# Editing a minibinder against a WxL domain

Near the end of this target's chain, a proline sits in a loop between an arginine and an aspartate, just ahead of a long strand. The target is a WxL domain-containing protein from Streptosporangiaceae, or possibly one domain of it.

Target sequence: MTLTELTSSFTLTGVPRDVVTTAAPVTMRVTTNNFAGYTVTVQPTTPNLLPSIAGSTDVIPASLLEVSGPAQVGTFTPLNPGTPVVVDTKPSASASTGDVIANNYRITIPFVRPDIYRGTLNYIATTL

Starting minibinder, 74 residues: SPARVYVRRYPPMSPAEIARMLEIIRRQYREAERRAEEEGLDEEERWRHAQNFIVIDHDRREYQREGEPEPPPQ

Every structure and binding effect here is a computational prediction, not a measurement. The starting binder had no reliable placement on the target. A script made each mutant by editing the best design so far, and edits carried forward only where stated.

## Mutant 1

Per the model, binding after Glu68 to Thr moved neither up nor down. The threonine, in a binder loop, found no consistent partner on the target.

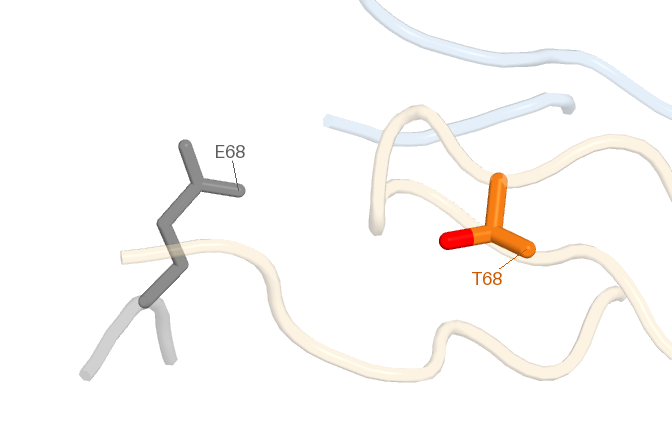
Glu68 to Thr, old binder overlaid on the new pose, with old side chains gray, new ones orange and target residues blue, though none is near enough to draw here. Only one of the repeated predictions is pictured each time, with dashes for its possible hydrogen bonds; the discussion ignores those that don't recur across predictions.

## Mutant 2

With Phe53 to His, Ile54 to Arg, Asp59 to Ser and Glu62 to Leu, predicted affinity fell. All four lay in the binder's second strand. Neither design docked convincingly, so contacts cannot explain the drop.

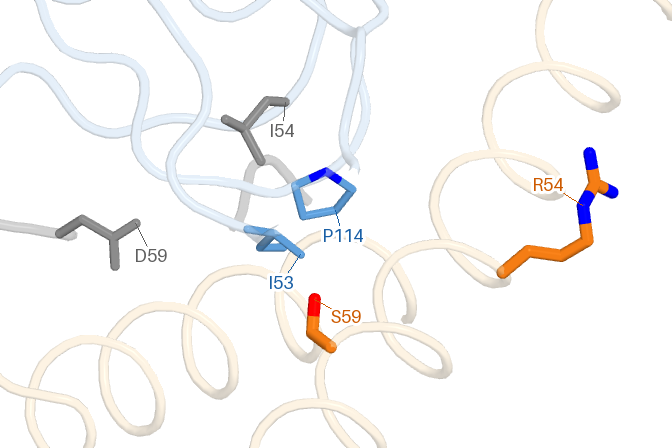
Ile54 to Arg and Asp59 to Ser, old binder overlaid on the new pose, with target Ile53 and Pro114.

## Mutant 3

Engineered into the starting design, Asp59 to Asn tightened modelled binding and was kept. The binder now had a credible pose, with this second-strand residue pairing backbone to backbone with target Leu121 and Tyr123. It also hydrogen-bonded to target Asn122, which may prefer an amide, able to donate and accept hydrogen bonds, to a charged carboxylate.

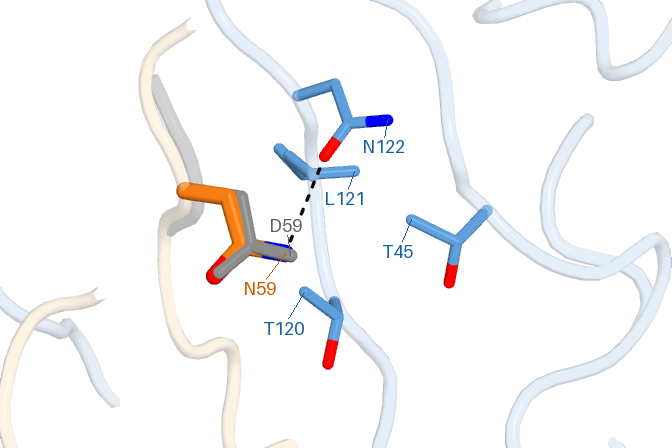
Asp59 to Asn, with target Thr120, Leu121 and Asn122.

## Mutant 4

Within the binder, Phe53 to Leu decreased predicted affinity, and the pose became uncertain. The phenylalanine had rested against target Thr13 and Ile116 while its backbone paired with Asp115 and Tyr117. Leucine is also hydrophobic, but perhaps cannot replace that broad, flat ring.

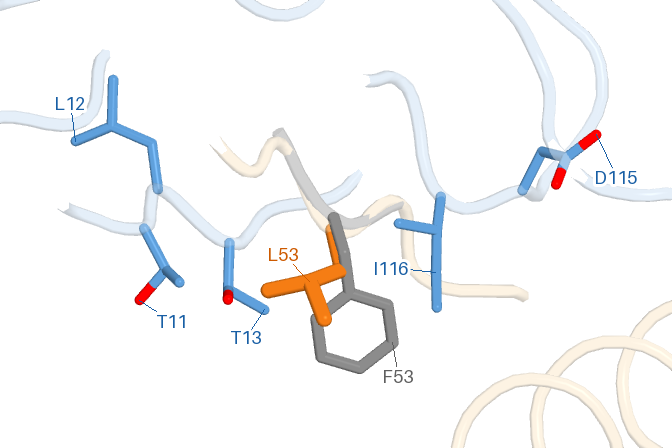
Phe53 to Leu, with target Thr13, Asp115 and Ile116.

## Mutant 5

With Ile25 to Ala and His49 to Leu, the best design so far was roughly matched in predicted binding. Shortening residue 25, in the first helix, removed its contact with target Pro114 and Asp115, while loop residue 49 had only grazed Val15. New contacts from binder Leu22 and Arg26 to target Ile53 may have compensated.

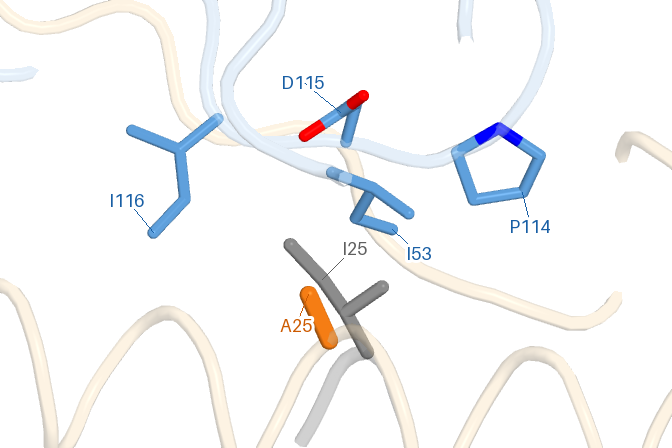
Ile25 to Ala, with target Ile53, Pro114 and Asp115.

## Mutant 6

Per the model, binding after Tyr63 to Arg moved upward, and the edit was kept. The tyrosine had leaned on target Ile124 and Thr126. Arginine gave up Ile124 but extended the backbone pairing from target Ala125 to Thr127, suggesting that a longer strand pairing was worth more than the ring.

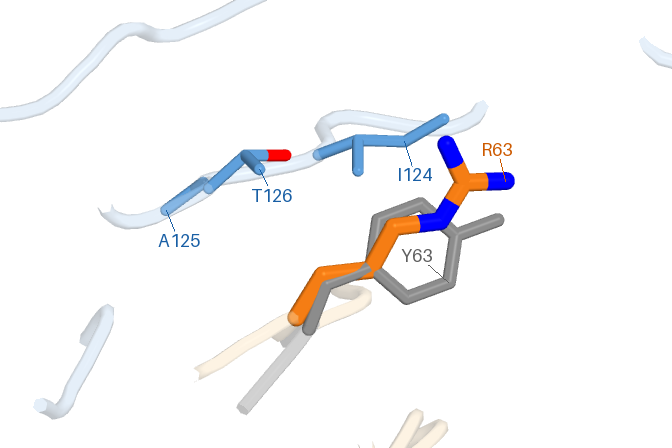
Tyr63 to Arg, with target Ile124, Ala125 and Thr126.

## Mutant 7

With Arg48 to Lys and Arg65 to Glu, computed affinity fell. Residue 48, in the second helix, stayed at the interface's fringe. Loop residue 65 lost a backbone hydrogen bond to target Thr127, so the end of the pairing may have frayed, though neither edit was tested alone.

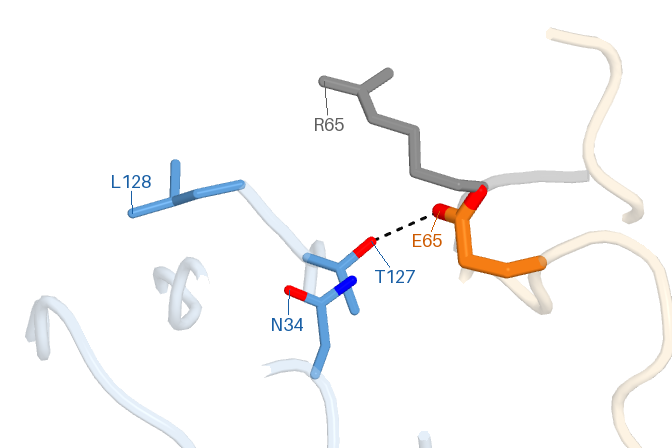
Arg65 to Glu, with target Asn34, Thr127 and Leu128.

## Mutant 8

Engineered together, Asn52 to Ala, Ile54 to Val, His58 to Gln and Arg63 to Tyr greatly loosened predicted binding. Each cost the second strand something. Alanine lost a hydrogen bond to the backbone of target Asp115, valine no longer reached target Ile60 or Ile107, and glutamine lost Leu121. Tyrosine undid the pairing with Thr127. These losses probably added up.

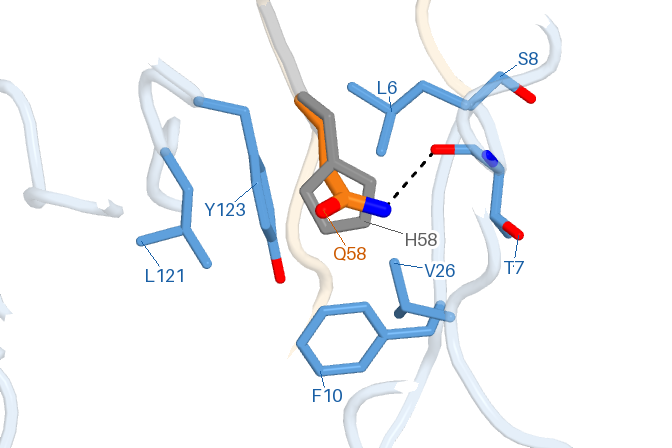
His58 to Gln, with target Leu6, Phe10, Val26, Leu121 and Tyr123.

## Mutant 9

Within the binder, Met13 to His, Ile18 to Lys, Met21 to Gly and Tyr29 to Ala sharply decreased modelled affinity, leaving no dependable pose. Residues 13 and 18 had been peripheral, but the first helix's Met21 had touched target Thr11 and Ile116, and Tyr29 had met target Ile53, Arg113 and Pro114. Glycine also tends to destabilize helices, though no single edit can be blamed.

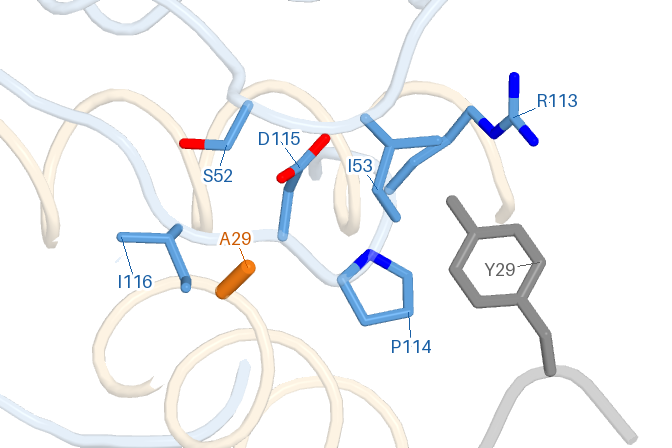
Tyr29 to Ala, mutant overlaid on the earlier pose, with target Ile53, Arg113 and Pro114.

## Mutant 10

With Tyr29 to Pro and Ala50 to Thr, the best design so far remained by far the better predicted binder. Both original residues had touched target Pro114, and the mutant had no clear placement. Proline lacks the backbone NH that a helix needs, so it may have distorted the first helix.

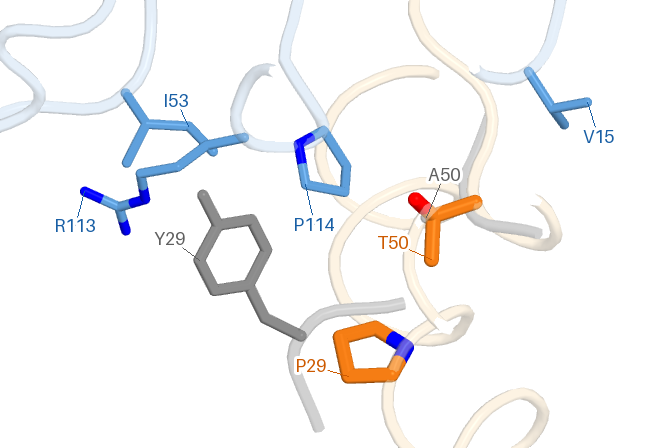
Tyr29 to Pro and Ala50 to Thr, with target Val15, Ile53, Arg113 and Pro114.

## Mutant 11

Per the model, binding after Arg48 to Ala moved downward. Both side chains only brushed target Val15 and Pro16, so local contacts explain little. Farther away, binder Phe53 lost touch with target Thr11, and Arg61 with Asn122.

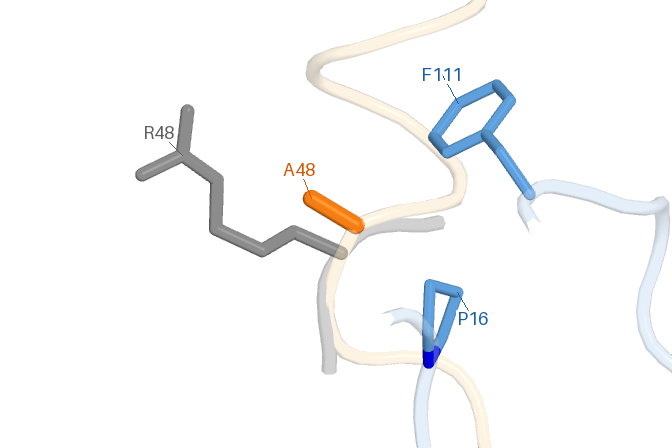
Arg48 to Ala, with target Pro16 and Phe111.

## Mutant 12

With Ile25 to Val, Tyr29 to Lys, Arg48 to Ala and Arg61 to Glu, predicted affinity rose, and all four were kept. Valine and lysine still touched target Pro114, despite losing other contacts, and Ala48 remained peripheral. Glu61 retained its strand pairing and hydrogen-bonded to target Asn122 as binder Asn59 stopped doing so. Credit cannot be assigned, but Ala48, unfavorable alone, was tolerated in this company.

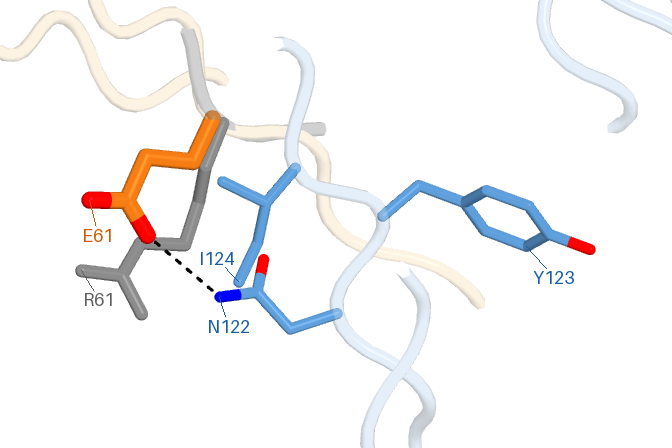
Arg61 to Glu, with target Asn122, Tyr123 and Ile124.

## Mutant 13

Engineered together, Ala50 to Val, Arg60 to Tyr, Glu62 to Leu and Glu68 to Asp tightened modelled binding and were carried forward. Tyr60 reached beyond target Leu3 to Leu6 and Tyr123, while Leu62 traded a hydrogen bond for packing along Met1, Thr2 and Leu3. Val50 stayed against Pro114, and Asp68 lost a hydrogen bond to Asn34. Better cover for the target's hydrophobic side chains plausibly helped.

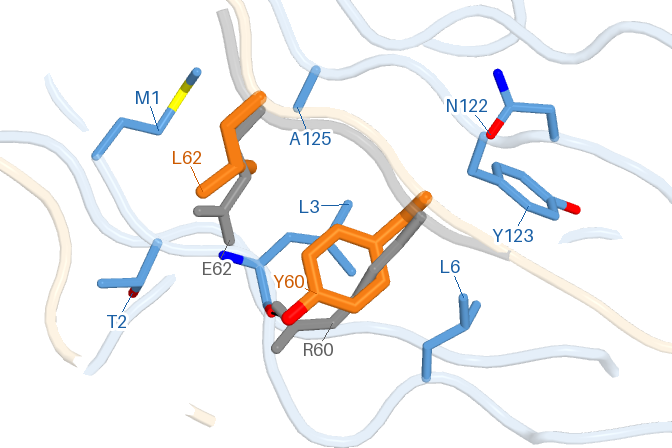
Arg60 to Tyr and Glu62 to Leu, with target Met1, Thr2, Leu3, Leu6 and Tyr123.

## Mutant 14

Within the binder, His49 to Ala, Ile54 to Leu, Ile56 to Thr and Asp57 to Tyr greatly decreased predicted affinity, and the docking became unreliable. Ile54 had nestled against target Leu12, Ile60 and Ile107, and Ile56 against Phe10, Leu49, Leu65 and Leu121. Asp57 had formed a salt bridge with target Arg118. Reshaping that greasy core, adding a hydroxyl and removing the charge could all have hurt.

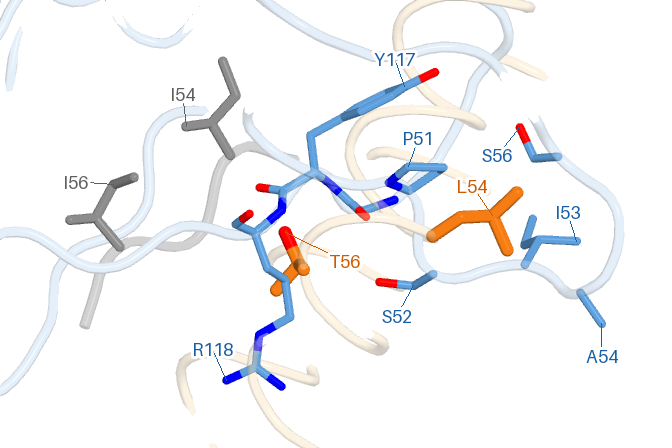
Ile54 to Leu and Ile56 to Thr, mutant overlaid on the earlier pose, with target Ile53, Ile116, Tyr117 and Arg118.

## Mutant 15

With His49 to Tyr, the best design so far was about equalled in computed binding. Either ring merely skimmed target Val15, suggesting that this loop position contributes little.

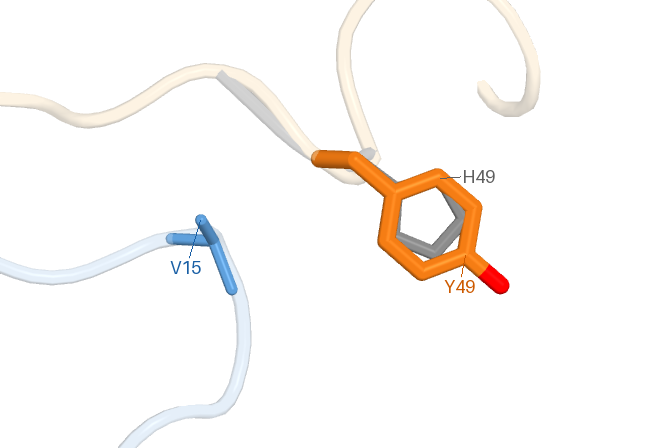
His49 to Tyr, with target Val15.

## Mutant 16

Per the model, binding after Tyr10 to Leu and Leu22 to Met moved upward, and both were kept. Loop residue 10 still touched target Leu6 and Ser8. In the first helix, the longer, flexible methionine held on to target Ile116 and added Ser52 and Ile53, a plausible but unisolated source of the gain.

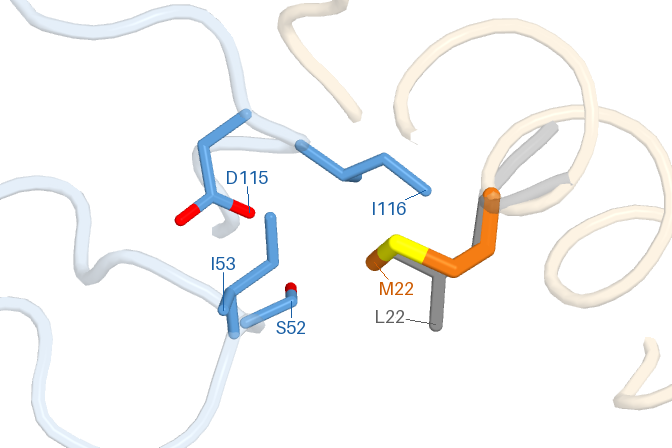
Leu22 to Met, with target Ser52, Ile53 and Ile116.

## Mutant 17

With Leu10 to Phe, Ile54 to Glu, Arg63 to His and Asp68 to Ser, predicted affinity fell steeply, and no trustworthy pose remained. Binder Arg63 and Asp68 had both hydrogen-bonded to target Thr127. Glu54 is a natural suspect, since burying a charge beside target Leu12, Ile60 and Ile107 would be costly, but it was not tested alone.

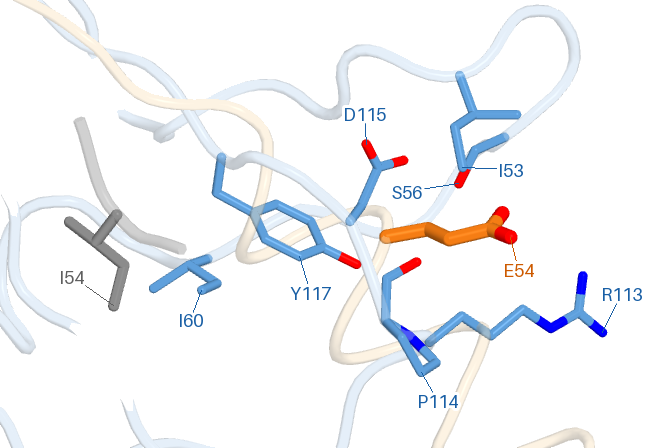
Ile54 to Glu, mutant overlaid on the earlier pose, with target Ile53, Ile60 and Tyr117.

## What the target wants

Mutant 16 was the best overall, with a confident modelled interface and far better predicted binding than the start.

Final sequence: SPARVYVRRLPPMSPAEIARMMEIVRRQKREAERRAEEEGLDEEERWAHVQNFIVIDHNYELRQREGDPEPPPQ

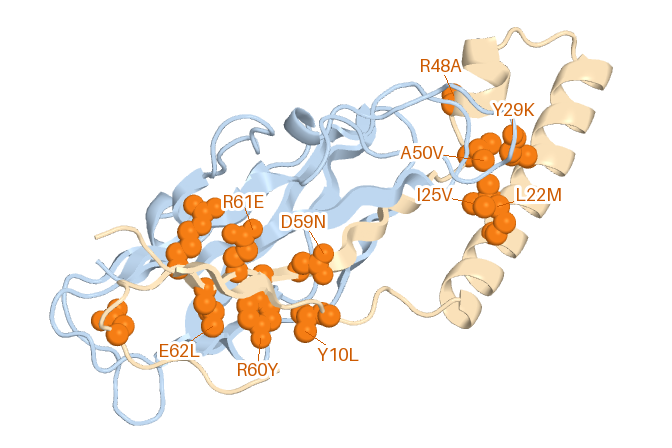
The final complex, with the target pale blue, the binder pale orange and side chains that differ from the start as orange spheres.

The predictions favor a long binder strand, residues 52 to 64, lying between the target's opening stretch and its last strand and pairing backbones with both. On that binder strand, they favor Asn over Asp at 59, Phe over Leu at 53 and Arg over Tyr at 63, each tested alone.

Grouped edits and modelled contacts support isoleucines at binder positions 54 and 56 for the hydrophobic core, Asp57 opposite target Arg118, and His58 among target Phe10, Val26 and Tyr123. They also favor Tyr60 and Leu62 over the target's first residues, Glu61 beside its Asn122, and methionines at 21 and 22 against its Ile116. Binder position 49 appears tolerant.

The predictions argue against polar or charged replacements at binder positions 54 and 56, glycine or proline within the first helix, and edits that shorten the strand pairing.